Interface preferences of a nanobody designed against an immunity protein 63 domain

The starting design was a 119-residue nanobody, modelled across the helices, strands and loops of an immunity protein 63 domain-containing protein from Rhizobium leguminosarum. All structures and binding outcomes described here were computed rather than measured.

Target sequence: MQFQGDGMATPYVDLRDNDEIYYVVEERGVELERVKCSSIDDVLYFLFSDITHDMASSHAATHGKPGTEFRRLMFQEQLRLLELASKEWRLKRELEIEEVLRKAPYNDGIT

Starting nanobody sequence: EVQLVESGGGVVQPGGSLRLSCAASGSRFRYLFLYWYRQAAGIERELIATITPKGGTDYVDSVKGRFTISRDNSENTMYLQMNSLRAEDTGLYYCAAIYTYSSRAAQYWGQGTLVTVSS

The predicted pose of the binder on its target:
């Protein structure tokens, strides 16, 4: 994974002696995330989810509409991008997004 | 676990300026959606400004042109520069964050910093 010099977190894969695989995000020596992966497909899912999240965030910033919260357009675009790679990845992310919105509903009151 | 700490509140005269800070820890800061809310006495908490991971900003009409939200990813800190303050800006100012990755997704809140504009 690529290093970025502005404090950006750098993902990597931690392969344990017991064959466990983890997608790990560290920043300046501090572990911020550790996600167990059951396969290389899971690793690729998390990698592409990070990439498409960044792409979708940029898309939403340039195509946002007044009265519509940024996450609406961002999630829609991320799902579109993930589907280009895998319908299963899109479905997985849809379920994750549903859980995000259950906990932090859209906030459409600002424009 | 994301933790948010606001600072920079105080007492200021109308027309004055203040800069609020919100320090964040426990997350990939550059991926956070960040928000300023304010709450005047007896009124529901109001969202006033947003900044996206890529730096896109949005404001409610009542603060446009007077308030500027910004973020410094190298310092894990969000700011609110408040200029031309008015009595109606008095209230508790909260930072909030939304983390959108997987099972850690939630909205997180600071404890608030008080801004008083005395007229």
């Amino acid at each position: 994974m690529q290093f970025q010099g502005d404090g950006m977190a750098t993902p990597y894969v931690d392969l344990r002696d017991n064959d466990e695989i983890y997608y790990v995000v560290e920043e300046r020596g501090v572990e911020l995330e550790r996600v167990k992966c059951s396969s290389i497909d899971d690793v690729l899912y998390f990698l592409f989810s990070d990439i498409t999240h960044d792409m979708a965030s940029s898309h939403a910033a340039t195509h946002g509409k007044p009265g519509t919260e940024f996450r609406r357009l961002m999630f829609q675009e991320q799902l579109r991008l993930l589907e280009l790679a895998s319908k299963e990845w899109r479905l997985k992310r849809e379920l994750e997004i549903e859980e995000v919105l259950r906990k932090a509903p859209y906030n459409d009151g600002i424009t | 676990e994301v933790q948010l700490v606001e600072s920079g509140g105080g007492v200021v005269q109308p027309g004055g300026s203040l800069r609020l800070s919100c320090a964040a820890s426990g997350s990939r800061f550059r991926y956070l959606f960040l928000y300023w809310y304010r709450q005047a006495a007896g009124i529901e908490r109001e969202l006033i400004a947003t900044i996206t991971p890529k730096g896109g900003t949005d404001y409610v009409d009542s603060v446009k042109g007077r308030f500027t939200i910004s973020r410094d990813n190298s310092e894990n800190t969000m700011y609110l520069q408040m200029n031309s303050l008015r009595a109606e800006d008095t209230g508790l100012y909260y930072c909030a964050a939304i983390y959108t990755y997987s099972s850690r997704a939630a909205q997180y809140w600071g404890q608030g910093t008080l801004v008083t504009v005395s007229s």

Residues were numbered sequentially along each chain, not by an antibody scheme. In the nanobody's first binding loop (CDR1), Arg28 formed salt bridges with target Glu33 and Asp50, and Phe33 lay against target Arg71 and Met74. CDR2 met target Ser57, Phe70 and Thr111, while the framework rested on target Asn107 and Ile110. CDR3 hydrogen-bonded to target Glu33, His53 and Arg93 and extended over target Val100 and Ala104.

Benchmarked against the starting design, the I98D+S103Y mutant ranked far lower for predicted binding. In CDR3, Ile98 had rested against target Ala104, whereas Ser103 had no consistent partner. The mutant could not be placed reliably. Burying a carboxylate against a nonpolar surface may have been costly, although the added tyrosine could also have contributed.

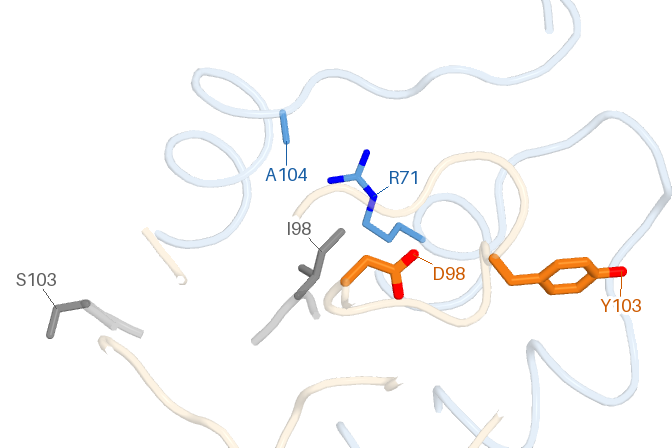
I98D+S103Y near target Arg71 and Ala104, with old side chains in gray, new ones in orange and target residues in blue. In every panel, a dashed line is a polar contact in that particular model; some don't hold up in repeat predictions, and the text doesn't count them.

When introduced into the binder, R28I had essentially no effect on predicted binding. Isoleucine kept this CDR1 position against target Leu32 but gave up the salt bridges. New hydrogen bonds, from binder Tyr31 to target Glu27 and binder Tyr101 to target Asp54, may have compensated. A tie did not displace the running best, so the arginine stayed.

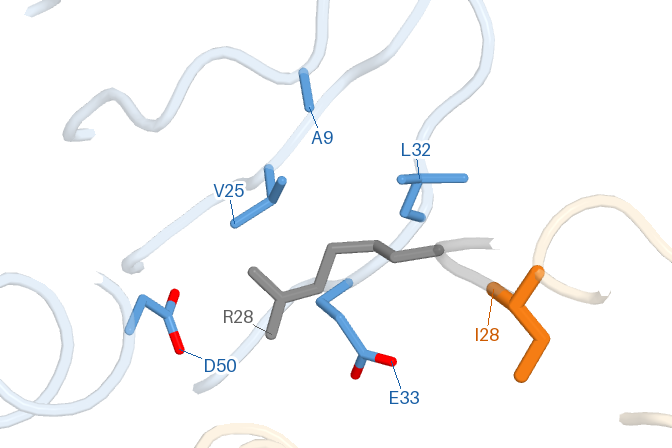
R28I with target Val25, Leu32, Glu33 and Asp50.

Y59N was predicted to be neutral for binding. This CDR2 tyrosine had only grazed target Ile110 and Thr111, and asparagine still brushed the former, suggesting that the ring contributed little.

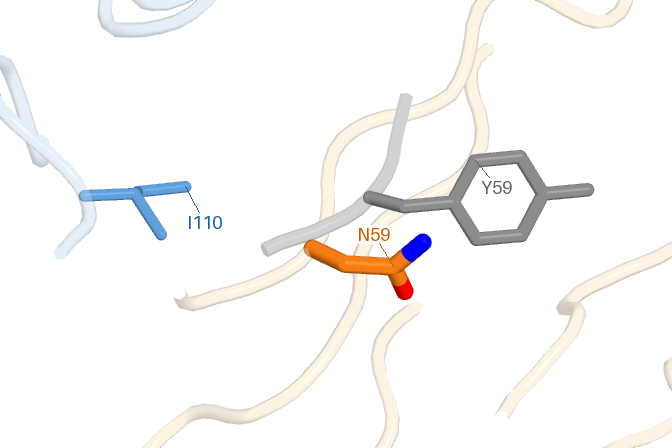
Y59N beside target Ile110.

For the T100E mutant, predicted affinity fell relative to the running best. Thr100 in CDR3 had hydrogen-bonded to target His53, leaned on target Phe75 and bonded through its backbone to target Arg93. No dependable arrangement emerged with glutamate, which was perhaps too long and too highly charged for this site.

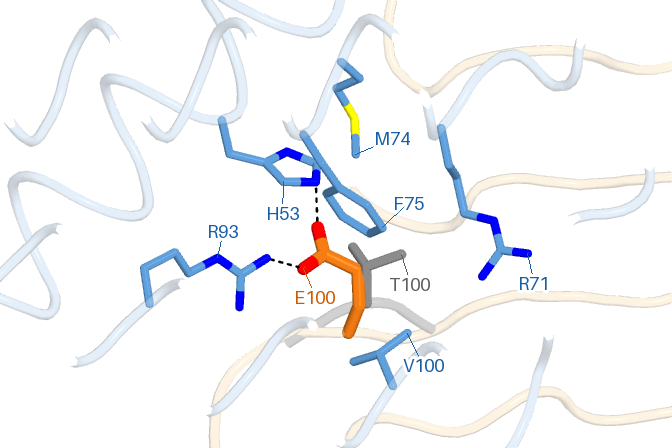
T100E among target His53, Phe75 and Arg93.

With T100P, the binder was predicted to rank far below the running best, and its placement was uncertain. Proline lacks both a hydroxyl and a backbone amide hydrogen and restricts the chain, so it probably disturbed the loop's shape as well as its hydrogen bonding.

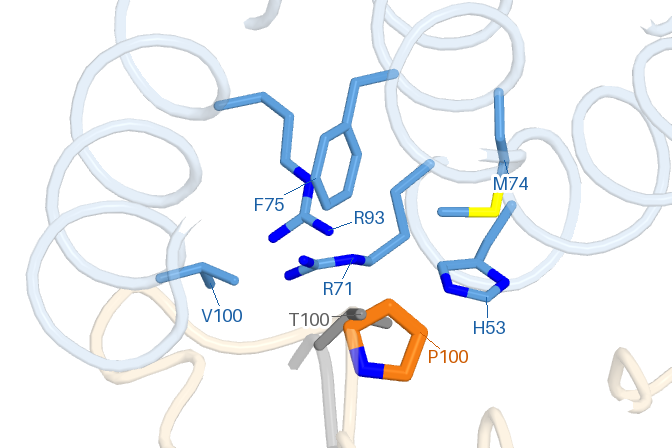
T100P laid onto the earlier pose, with target His53, Phe75 and Arg93.

Set against the running best, the R104I mutant ranked about equally for modelled binding and was not retained. The CDR3 salt bridge to target Glu33 disappeared, and isoleucine found no lasting partner. Either the bridge was worth little, or new contacts, such as binder Lys54 against target Ala61, offset it.

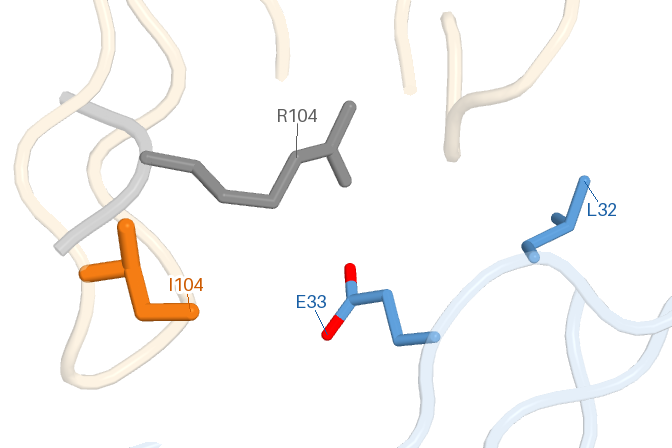
R104I near target Leu32 and Glu33.

Introducing F33Y severely impaired predicted binding. The CDR1 phenylalanine had lain against target Arg71 and Met74, and the mutant had no well-defined binding mode. Since tyrosine adds only a hydroxyl, the site probably lacked the room or the hydrogen-bonding partner to accept it.

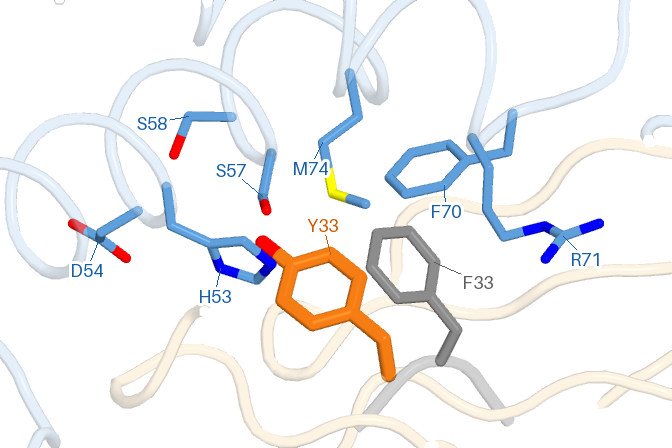
F33Y among target Phe70, Arg71 and Met74.

S27Y+Y31H+T100F was computed to be unfavorable for binding. In CDR1, Ser27 and Tyr31 had merely skimmed target Leu32 and Met8, respectively. Replacing the hydrogen-bonding Thr100 of CDR3 with a bulky ring was the likelier cause, but the mutations were not separated and the modelled complex was unreliable.

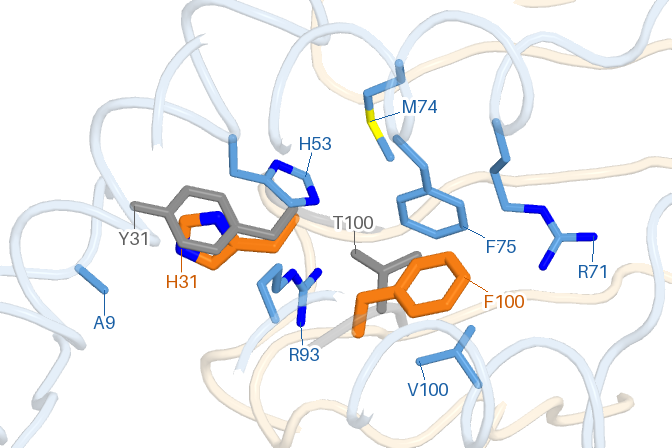
T100F and Y31H laid onto the earlier pose, with target Ala9, His53 and Phe75.

For the Q107Y mutant, expected affinity stayed roughly level, leaving the running best unchanged. Glutamine and tyrosine at this end of CDR3 both met target Ala104, whose small methyl group presumably offered a ring little extra surface.

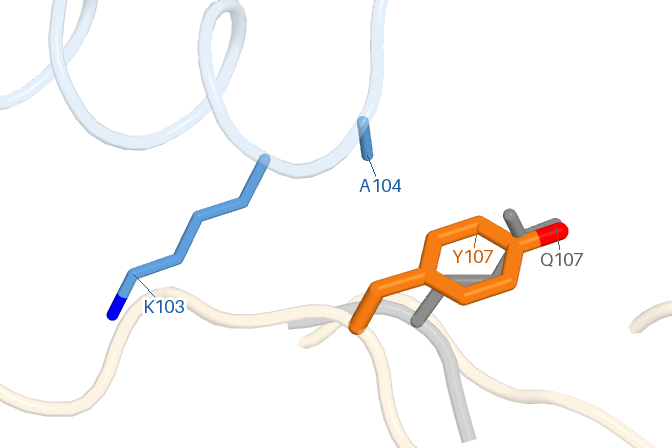
Q107Y beside target Lys103 and Ala104.

With T100N+Y101F, the binder ranked far below the running best in the predictions. Both original CDR3 residues had hydrogen-bonded to target His53, and binder Tyr101 also lay against target Asp50. Removing their hydroxyls may have loosened the loop, although the mutant's position was too uncertain to confirm this.

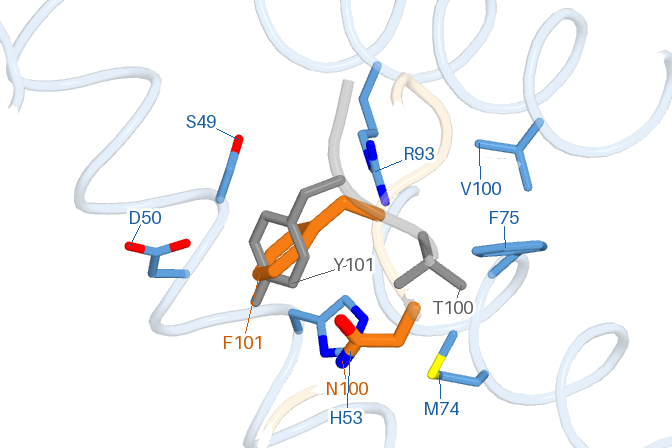
T100N+Y101F laid onto the earlier pose, with target Asp50, His53 and Phe75.

Compared with the running best, the T52N mutant ranked far higher for predicted binding and took its place. Asparagine, like threonine, held CDR2 against target Phe70. Binder Phe33 also reached that ring, and binder Lys54 met target Ala61, but both contacts had appeared in neutral mutants. The contacts therefore did not explain so large a gain.

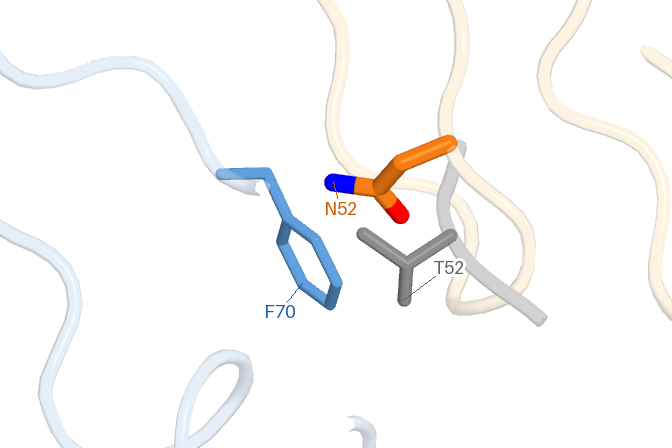
T52N against target Phe70.

When introduced into this new running best, N52D+Y99R+R104Y greatly weakened predicted binding. Binder Asp52 remained on target Phe70, but the CDR3 hydrogen bond and salt bridge to target Glu33 were lost, and the nanobody shifted. A charge beside the aromatic ring, the release of target Glu33, or both could have been responsible.

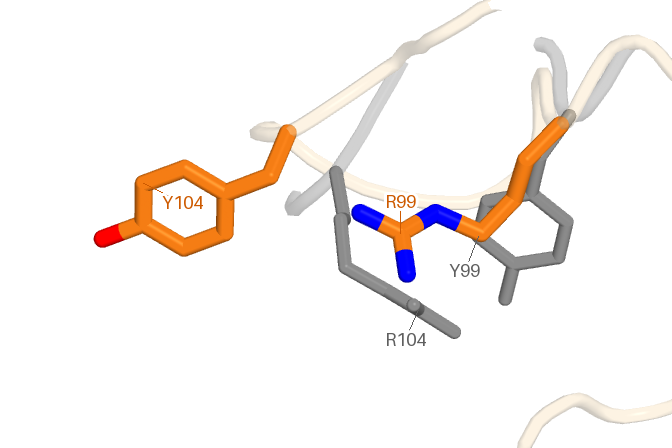
R104Y and Y99R with the old binder laid onto the new pose and no target residue near enough to draw.

S27L+I98W+A105I was predicted to be unfavorable. Binder Leu27 stayed peripheral, while in CDR3 Trp98 spread over target Val100, Lys103 and Ala104, and Ile105 met target Glu96 and Val100. The broader contact did not account for the decline, although the extra bulk may have strained the loop.

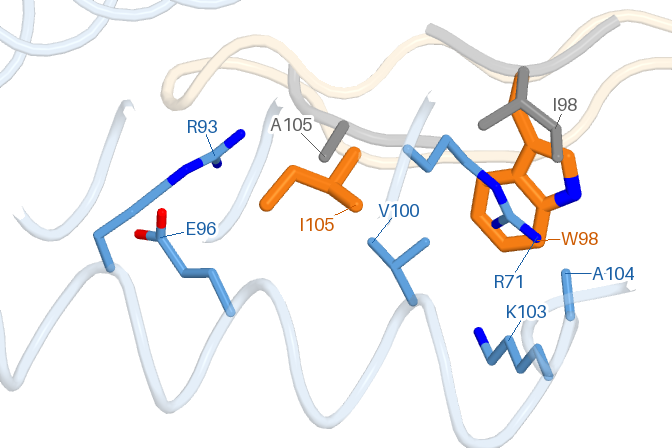
I98W and A105I with target Glu96, Val100, Lys103 and Ala104.

For the Y31K+D58S+I98V mutant, predicted affinity rose, and all three mutations were carried forward. Where the CDR1 tyrosine had scarcely reached target Asp54, Lys31 formed salt bridges with target Asp50 and Asp54. Binder Ser58 kept its contacts with target Ile110 and Thr111 while shedding a charge, and binder Val98 stayed on target Ala104. Framework Lys64 also gained a hydrogen bond to target Thr111. Better charge matching was a plausible explanation, but no single mutation could be credited.

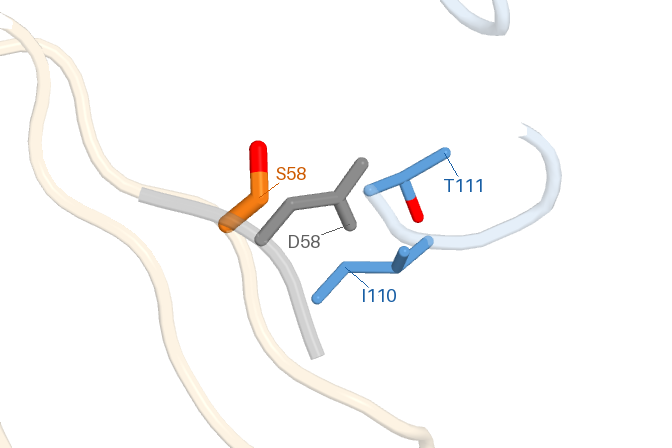
D58S beside target Ile110 and Thr111.

With Y99R alone, the binder was predicted to rank above the running best, and the mutation was kept. The tyrosine's hydrogen bond to target Glu33 was lost, and arginine only brushed target Val100. The benefit may have been indirect, since binder Ala105 gained contact with target Glu99 and a backbone hydrogen bond to target Lys103. The earlier setback involving Y99R thus probably reflected its companion mutations or the different background.

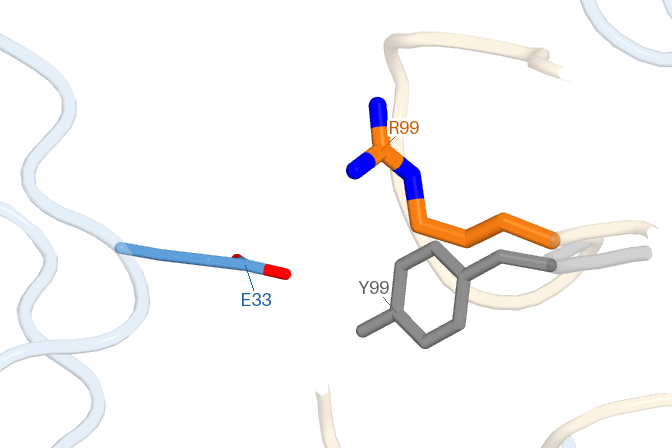
Y99R near target Glu33.

Benchmarked against the running best, the T57S+S58W mutant ranked far lower for computed binding. In CDR2, position 57 remained marginal, but position 58 left target Ile110 and Thr111 for target Glu69 and Phe70 as the nanobody adopted a different orientation. Tryptophan may have been too large for the original site.

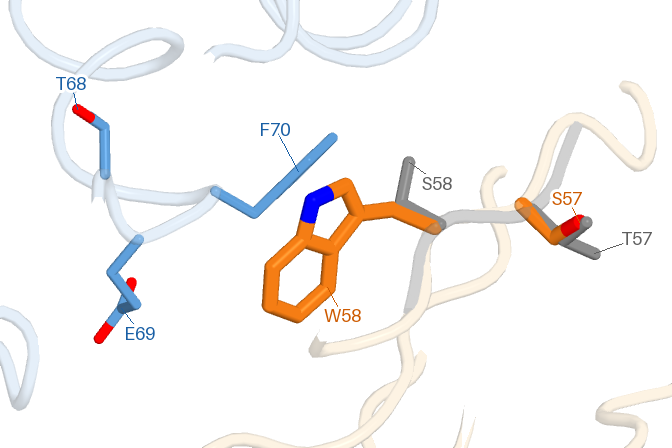
T57S+S58W with the old binder laid onto the new pose, near target Thr68, Glu69 and Phe70.

Introducing Y101G+A106G improved predicted binding and gave a new running best. Binder Tyr101 had leaned on target His53, which glycine only grazed, and binder position 106 lost its faint contact with target Lys103. Elsewhere in CDR3, Arg99 now formed a salt bridge with target Glu33, and Ser102 hydrogen-bonded to target Tyr45. Together, the glycines may have freed the loop to seat these neighbors better.

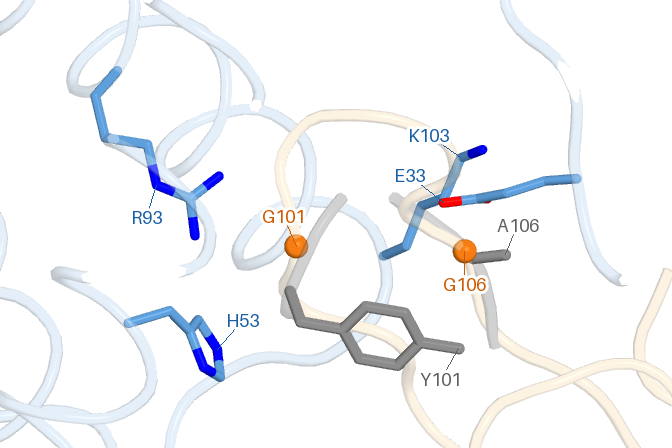
Y101G+A106G with target Glu33, His53, Arg93 and Lys103.

Y35H+S102R+R104Q was strongly unfavorable for modelled binding. Binder Ser102 had hydrogen-bonded to target Tyr45, Ser49 and Glu96, and arginine touched the same residues without those bonds. Binder His35 and Gln104 had no stable partners, the latter having left target Glu33. Loss of the serine's polar network was a plausible cause, though it was not tested alone.

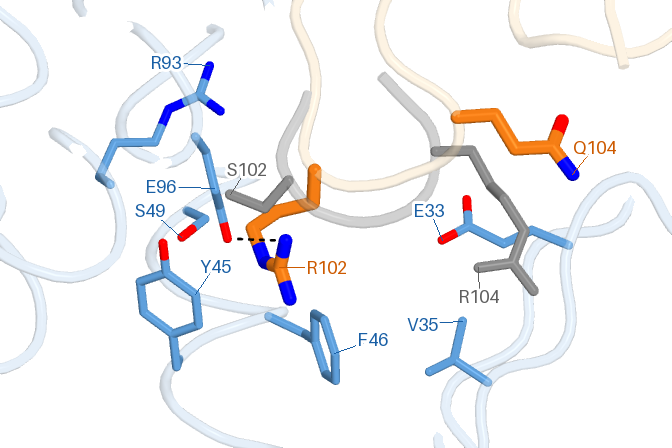
S102R and R104Q with target Glu33, Tyr45, Ser49 and Glu96.

For the K54N+Y59V+T100S mutant, predicted affinity fell sharply. Binder Lys54 had stretched along target Ser57, Ser58, Ala61 and Phe70, whereas the shorter asparagine only hydrogen-bonded to the backbone of target Ser57. Binder Val59 stayed peripheral and Ser100 preserved the threonine's contacts, although binder Ser102 lost target Tyr45. Reduced CDR2 contact or a subtle CDR3 rearrangement could each have contributed.

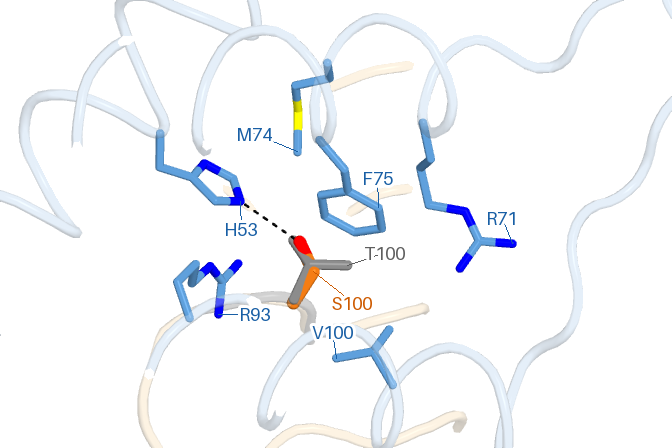
T100S among target His53, Phe75, Arg93 and Val100.

The best design overall carried Y31K+T52N+D58S+I98V+Y99R+Y101G+A106G. It ranked far above the starting design for predicted binding, and its interface was modelled with confidence.

Final nanobody sequence: EVQLVESGGGVVQPGGSLRLSCAASGSRFRKLFLYWYRQAAGIERELIATINPKGGTSYVDSVKGRFTISRDNSENTMYLQMNSLRAEDTGLYYCAAVRTGSSRAGQYWGQGTLVTVSS

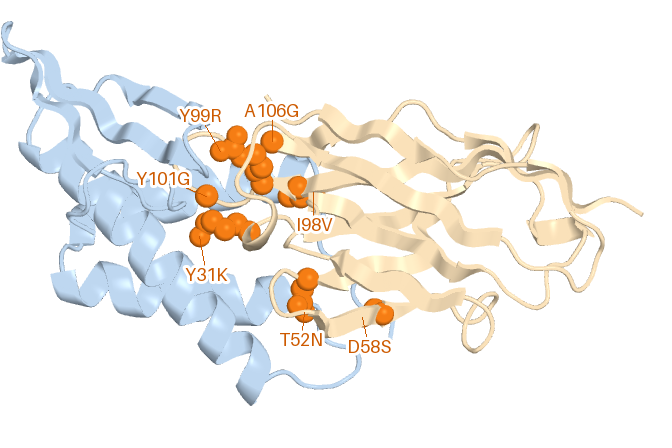
The final complex, with the target in pale blue, the binder in pale orange and side chains that differ from the start as orange spheres.

Taken together, the predictions favored a basic CDR1 facing target Asp50 and Asp54, supplied by binder Arg28, Arg30 and Lys31, although the first was replaceable in the starting design. Around target Phe70, they favored phenylalanine at binder position 33, asparagine at 52 and a long lysine at 54. Target Ile110 and Thr111 were best served by a small, neutral serine at binder position 58, supported by framework Leu47, Val60 and Lys64. The preferred CDR3 had a modest aliphatic residue at 98, Arg99 facing target Glu33, Thr100 bonded to target His53, Ser102 among target Tyr45, Ser49 and Glu96, and glycines at 101 and 106.

The predictions disfavored tyrosine at binder position 33 and glutamate or proline at 100. On the weaker evidence of combined mutations, they also argued against the other replacements tried at 100, aspartate at 52 or 98, a shorter side chain at 54, and bulky residues at 58, 98 or 102.